# An antibody Fv against a Bacteroidales DUF4248 protein

The Fv covered a surface of the Bacteroidales DUF4248 domain-containing protein formed mainly by the N-terminal segment and a helix near the C-terminus, where hydrophobic and acidic side chains lie together.

Target sequence: MKQEDKAILYSFKQLSMRYSPDLQPDSASKQLMRWVMYHPDLKQKLENAGWHKGARRLTPLMVELIYDSLGEP

Starting Fv: VH: QVQLVQSGAEVKKPGSSVKVSCKASGGSFRRAGYSWVRQAPGQGLEWMGGIFLEEDEINYAQKFQGRVTITADESTSTAYMELSSLRSEDTAVYYCARSYGVTYNFKFWGQGTLVTVSS VL: DIVMTQSPDSLAVSLGERATINCKSSQSLFSSIDNAYGLAWYQQKPGQPPKLLIYWASIRYSGVPDRFSGSGSGTDFTLTISSLQAEDVAVYYCQQTLQLPLTFGQGTKVEIK

Folding the sequences together gives this model.
Amino acid sequence: MKQEDKAILYSFKQLSMRYSPDLQPDSASKQLMRWVMYHPDLKQKLENAGWHKGARRLTPLMVELIYDSLGEP
Amino acid sequence: QVQLVQSGAEVKKPGSSVKVSCKASGGSFRRAGYSWVRQAPGQGLEWMGGIFLEEDEINYAQKFQGRVTITADESTSTAYMELSSLRSEDTAVYYCARSYGVTYNFKFWGQGTLVTVSS
Amino acid sequence: DIVMTQSPDSLAVSLGERATINCKSSQSLFSSIDNAYGLAWYQQKPGQPPKLLIYWASIRYSGVPDRFSGSGSGTDFTLTISSLQAEDVAVYYCQQTLQLPLTFGQGTKVEIK
Repeated sequence: MKQEDKAILYSFKQLSMRYSPDLQPDSASKQLMRWVMYHPDLKQKLENAGWHKGARRLTPLMVELIYDSLGEP
Repeated sequence: QVQLVQSGAEVKKPGSSVKVSCKASGGSFRRAGYSWVRQAPGQGLEWMGGIFLEEDEINYAQKFQGRVTITADESTSTAYMELSSLRSEDTAVYYCARSYGVTYNFKFWGQGTLVTVSS
Repeated sequence: DIVMTQSPDSLAVSLGERATINCKSSQSLFSSIDNAYGLAWYQQKPGQPPKLLIYWASIRYSGVPDRFSGSGSGTDFTLTISSLQAEDVAVYYCQQTLQLPLTFGQGTKVEIK
């Protein structure tokens, strides 16, 4: 069974709410985006993986990069 | 910090079964994948199977199909691997390994459980 | 099953010199969803579990020293230790993460010459 048959795309907003469960969804999204932009190299790693600012969906690779840089929510 | 703690070493007779536990702390138990990888003395690594609770998915390597059962108890954050019909060739260290979802990059490993199968 | 083959089986390198380990898969490890190669590298010292060094072929895991790097594409991959240190004496394994069953290379033992 190929990994491609199990591809799961993640919502940036849902991930943001997992990191900041006490914030409203839009505020949680802004908080996660701030952490991505302030991290020394996370933005560049995400862009190398095909991410762009404002993307609503994340690949498993992108989620791994976020978890490795910021810790799991 | 994520940590995986496995049950202690076991000595088993051929034909019996063993059940190894792997208790996870830190992170989300449900959103991670837990695989079992074994290593016979002086040998390489062999994936046996894995479980991913969020997707209700359990997969086994064909070599172990029918002898291995992988389960998890979400309430105790514990994954289990049971191997039946043990043979001397099953003597190995059994590791649990954790990945983020279905990507299978094993970022956290248990300390290993030595299972010795001898008469 | 995807067969993973490492070369060499063992390697002796002087302190401070470059160590190069090759890994070849029996089929492409490209993931179209992630636009990347499903290939990981692990280090294992005696009596210890493996430790992840590199994932997605070229991404260094958190806490791994800069002297470790991964490269390659398609079916051919390389782990490079740019300046071997005493603590790098270990067995190194590649692993494909693309499809089940997950498979590992046979290992490469790295020693100090």

All structures and binding effects described here were computed, and none was measured. Binder residues carry H: or L: for the heavy or light chain, and target residues have no prefix. Numbering is sequential along each chain.

At the start, CDR-H3 and CDR-L2 met the helix from P60 to D68, with several polar groups converging on E64. CDR-L1 and CDR-L3 followed the N-terminal segment, while CDR-H2 glutamates paired with K6 and R18. Each round made substitutions in the running best and was compared with it.

## The N-terminal segment and the start of the helix

Round 1 combined L:S32->R with L:L98->F, and predicted binding was essentially unchanged. Both positions kept their backbone hydrogen bonds, to E4 and Q3 respectively, as might be expected of main-chain contacts. The phenylalanine added packing against K2 without evident benefit, and the starting design stayed.

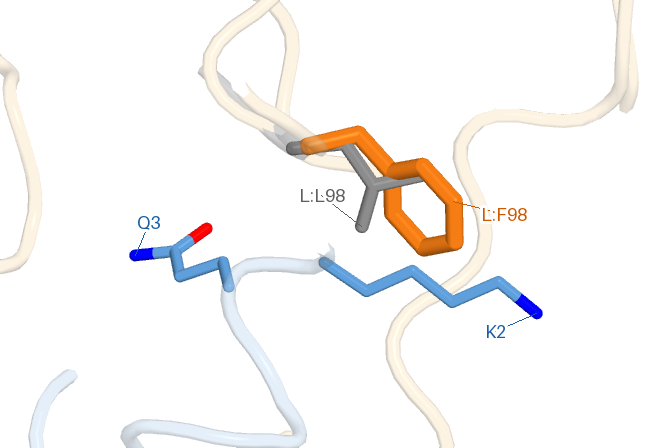
L:L98->F is shown beside K2 and Q3, with the old side chain gray, the new one orange and target residues blue. The close-ups each come from a single predicted structure, whose polar contacts are dashed; some don't hold up in repeat predictions, and the text doesn't count them.

In round 2, H:Y104->F with L:D34->N improved the modelled interface and became the running best. The ring still rested on Q3, the asparagine kept the aspartate's packing and hydrogen bond to the L61 backbone, and H:K107 gained packing on D68. Removing a hydroxyl or a charge may have made burial cheaper, but neither substitution was tested alone.

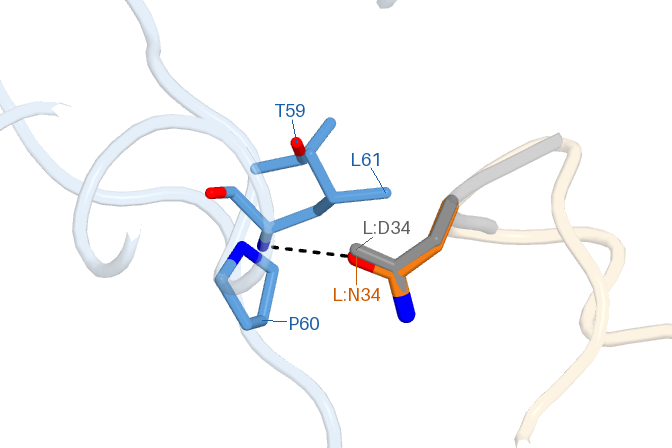
L:D34->N is shown with T59, P60 and L61.

Round 3 tried H:S28->Y and L:N34->W, which the calculation strongly disfavored. The serine had only grazed E72, whereas the asparagine had been bonded to the L61 backbone. The variant could not be placed reliably on the target, so crowding by tryptophan is only a guess.

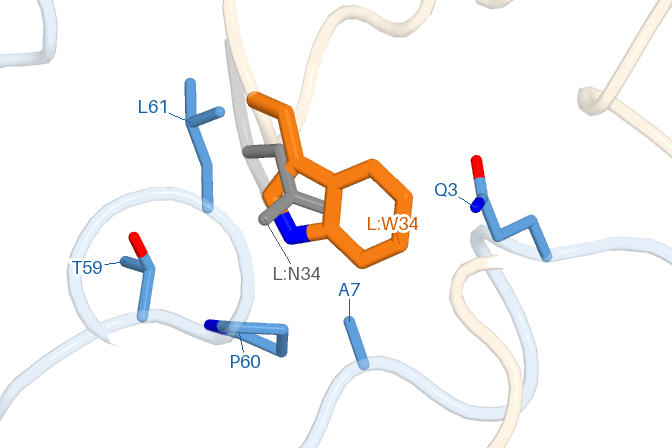
L:N34->W is shown with Q3, A7, T59, P60 and L61.

H:F104->T and L:I33->L, in round 4, had a neutral predicted effect and were not kept. Threonine scarcely reached Q3, and leucine traded the isoleucine's contacts with E4 and A7 for P60. Either both changes were tolerated or they offset each other.

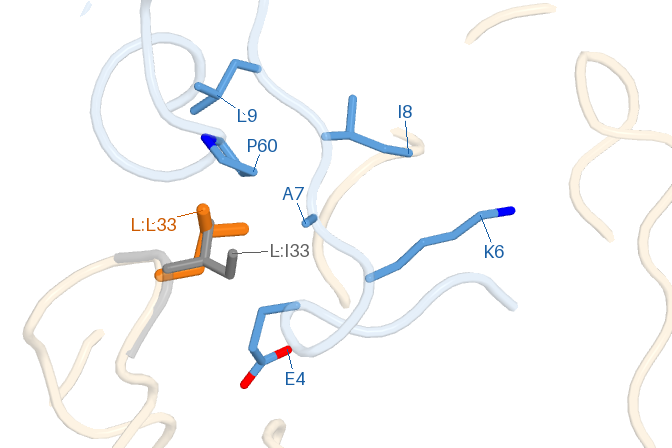
L:I33->L is shown among E4, K6, A7, I8, L9 and P60.

Round 5 made L:Q99->E alone, and the calculation was indifferent, leaving the running best in place. Both side chains merely brushed M1, K2 and Q3, and the new carboxylate formed no salt bridge with K2.

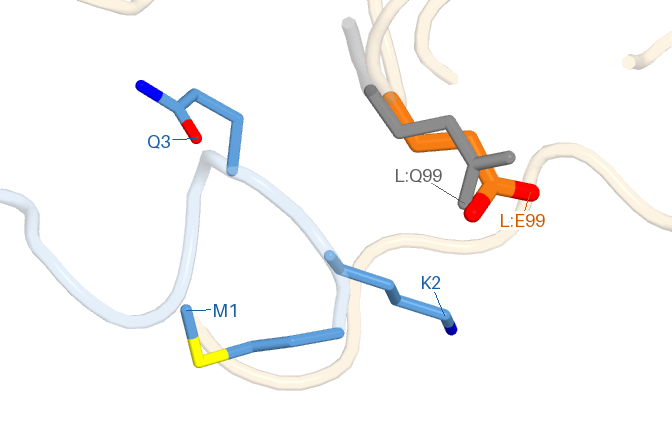
L:Q99->E is shown next to M1, K2 and Q3.

In round 6, L:F30->M with L:L98->K was predicted to diminish binding. L:M30 remained marginal to E4, but L:K98 lay against E4 and gave up the main-chain hydrogen bond with Q3. H:Y100 also lost a hydrogen bond to D68. Since phenylalanine at L:98 had preserved the Q3 bond without penalty, its loss is a plausible cause.

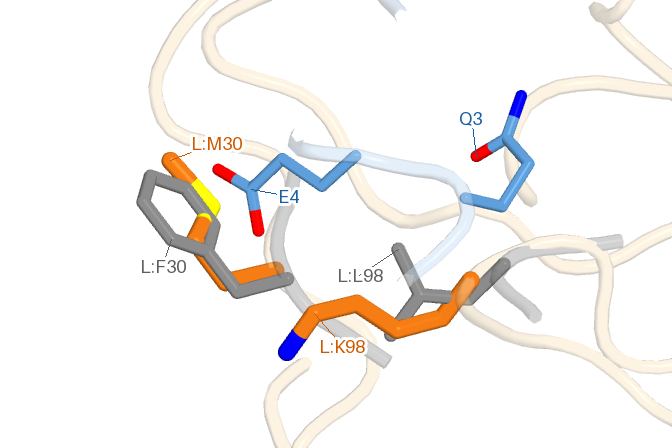
L:L98->K and L:F30->M are shown with Q3 and E4.

## The acidic helix face and its flanks

Round 7 paired H:Y100->L with L:T97->N, and the modelled interface held level, so neither was retained. Leucine kept the packing on E64 and Y67 and reached V63, but lost E72 and the D68 hydrogen bond. L:N97 gave up a faint contact with Q3. A new backbone hydrogen bond between L:S62 and D68 may have helped offset the losses, which included the H:K107 salt bridge to D68.

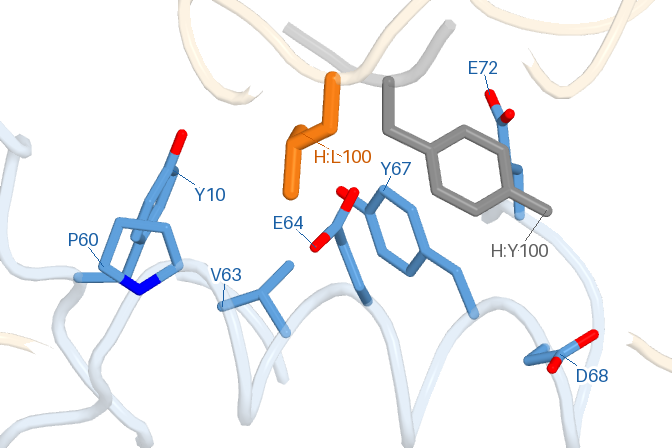
H:Y100->L is shown with Y10, P60, V63, E64, Y67, D68 and E72.

With L:N34->W and L:Y55->K in round 8, the modelled interface deteriorated sharply. The framework lysine formed salt bridges with E64 and D68, and the tryptophan contacted Q3, P60 and L61. However, the hydrogen bond to the L61 backbone vanished, as did the hold of H:Y100 on E64 and D68. Both variants carrying L:W34 fared very poorly, which suggests that bulk is unwelcome there, although each carried a second substitution.

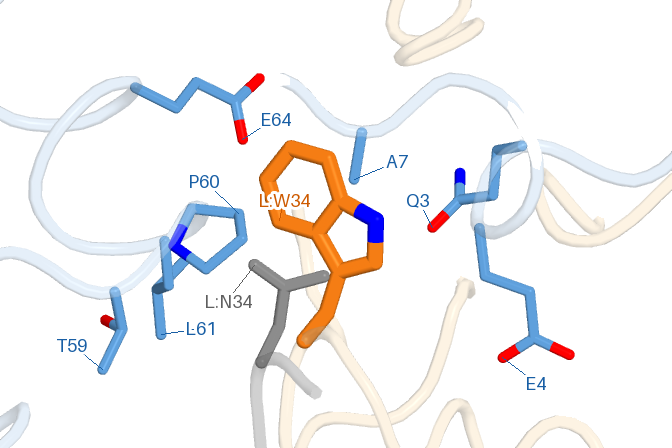
L:N34->W is shown with Q3, E4, A7, T59, P60, L61 and E64.

Round 9 introduced L:S31->R and L:Y61->S, and the predicted effect was negative. Arginine skimmed E4 through A7 without pairing with either acid, while serine largely withdrew from D68. H:Y100 and L:Y55 gained packing on D68, but the H:Y100 hydrogen bond and the salt bridge from H:K107 to E64 were lost. These contacts did not reveal which substitution was responsible.

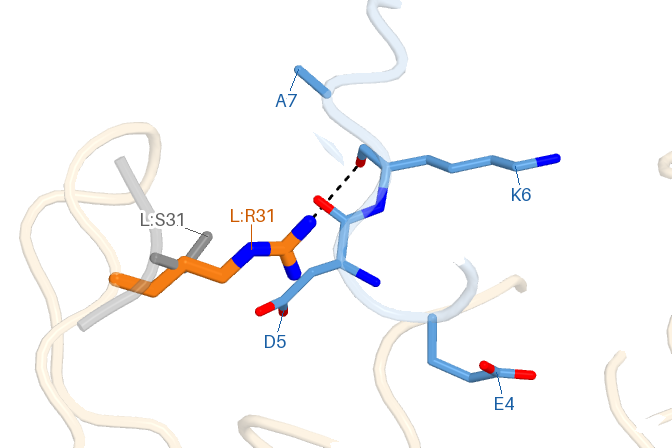
L:S31->R is shown alongside E4, D5, K6 and A7.

In round 10, H:T103->Y and L:L100->F left the Fv about as likely to bind, by the model, and were not carried forward. Tyrosine surrendered the threonine's hydrogen bond to E64 but spread over Q3, A7 and P60, perhaps an even exchange. L:F100 maintained the main-chain bond with M1.

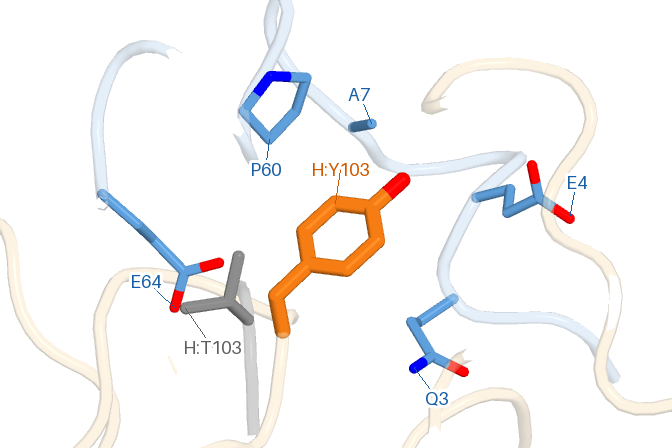
H:T103->Y is shown with Q3, E4, A7, P60 and E64.

Round 11 brought together L:I33->T and L:Y61->S, which were predicted to boost binding and entered the running best. Threonine kept the packing on A7 but not E4, and H:V102 gained contact with P60. Serine again barely reached D68, and the same polar contacts disappeared as in round 9, along with the salt bridge from H:E54 to R18. The opposite outcomes therefore point to the accompanying CDR-L1 substitutions. A small polar residue may suit this polar stretch of target, though threonine was never tested alone.

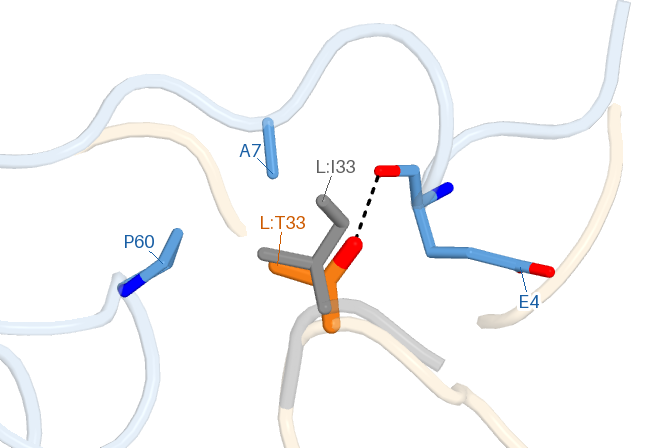
L:I33->T is shown with E4, A7 and P60.

## The heavy-chain loops and their neighbours

H:F106->L, the sole substitution in round 12, was favored by the calculation and joined the running best. Neither side chain made a persistent target contact. Elsewhere, H:F52 and H:E55 settled against M1, and H:E55 replaced H:E57 as the partner of K6. The benefit was presumably indirect, perhaps through altered packing at the base of CDR-H3.

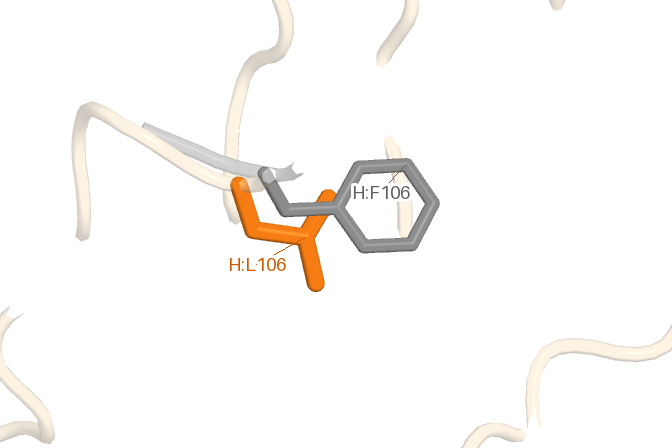
H:F106->L is shown with no target residue near enough to draw.

Round 13 tested H:Y100->F, and the model made binding less likely. The ring still covered E64, Y67, D68 and E72, while heavy-chain contacts with M1 and K2 were lost. The local contacts do not explain the result: the hydroxyl's bond to D68 had already gone, and leucine had been tolerated here in an earlier background.

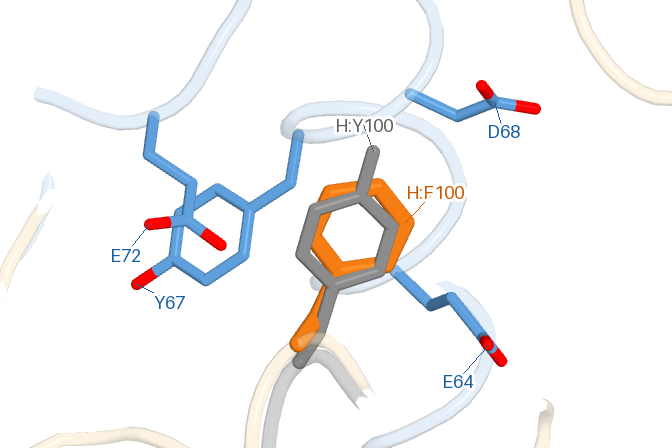
H:Y100->F is shown against E64, Y67, D68 and E72.

For H:T103->G with L:L100->I, in round 14, the predicted effect was negative. Glycine removed the packing on Q3, P60 and E64 as well as the E64 hydrogen bond. Isoleucine kept the main-chain bond with M1 but no longer packed against it. Because tyrosine at H:103 had also lacked the E64 bond without penalty, lost packing at either site is the likelier explanation.

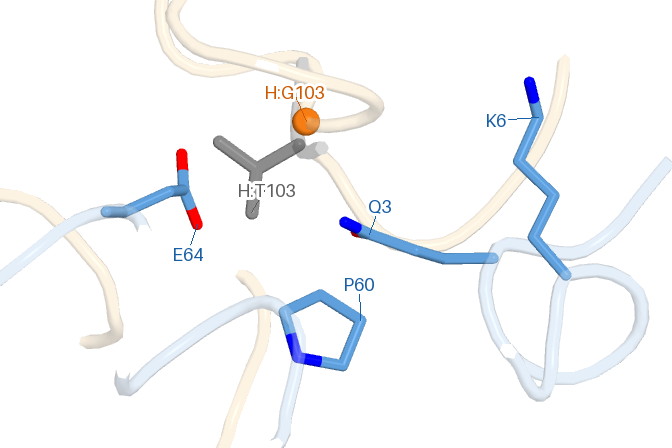
H:T103->G is shown with Q3, K6, P60 and E64.

Round 15 combined H:F52->V and L:S61->R, and the modelled interface deteriorated. Arginine formed a salt bridge with D68, and H:K107 regained its bridge to E64. Valine, however, fell short of M1, and H:E55 released both M1 and K6. The new ion pairs apparently could not make up for a looser grip on the N-terminus.

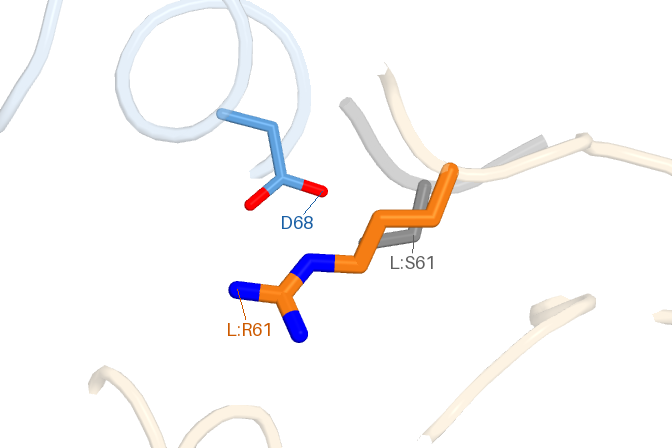
L:S61->R is shown with D68.

## The interface as a whole

The overall best design came from round 12 and carried H:Y104->F, H:F106->L, L:I33->T, L:D34->N and L:Y61->S. The calculation favored it over the start by a large margin, and its predicted interface was confident.

Final Fv: VH: QVQLVQSGAEVKKPGSSVKVSCKASGGSFRRAGYSWVRQAPGQGLEWMGGIFLEEDEINYAQKFQGRVTITADESTSTAYMELSSLRSEDTAVYYCARSYGVTFNLKFWGQGTLVTVSS VL: DIVMTQSPDSLAVSLGERATINCKSSQSLFSSTNNAYGLAWYQQKPGQPPKLLIYWASIRSSGVPDRFSGSGSGTDFTLTISSLQAEDVAVYYCQQTLQLPLTFGQGTKVEIK

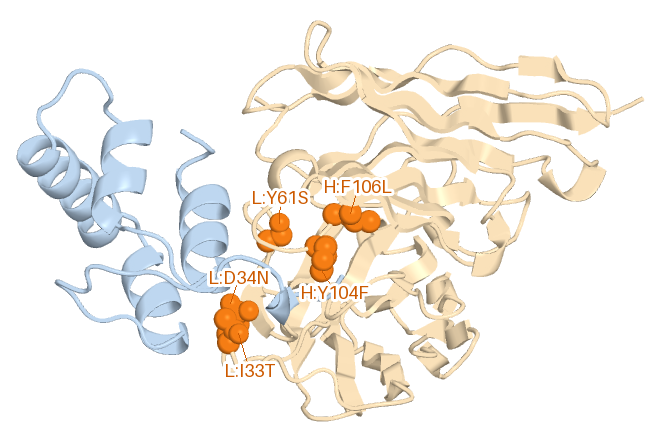
The whole final complex is shown with the target pale blue, the binder pale orange and side chains that differ from the start as orange spheres.

The predictions favor a binder that holds the helix and the N-terminal segment together. On the helix, that means hydrogen-bond donors around E64 (H:T103, H:N105, L:W56), basic partners for D68 and E72 (H:K107, H:R98), and aromatic or aliphatic packing from H:Y100, H:V102, L:Y55 and L:I59. A compact, neutral residue such as L:N34 appears to suit the L61 backbone.

Along the N-terminal segment, they favor main-chain hydrogen bonds at L:S32, L:L98 and L:L100, small polar side chains near E4 (L:S31, L:T33), and hydrophobic cover for M1 from H:F52, H:F104 and L:L100. Behind the interface, leucine is preferred to phenylalanine at H:106.

The calculations argue against phenylalanine at H:100 and, on the evidence of paired substitutions, against tryptophan at L:34, lysine at L:98, arginine at L:31, glycine at H:103 and valine at H:52. They also discourage adding salt bridges to the acidic helix at the expense of existing packing and backbone hydrogen bonds.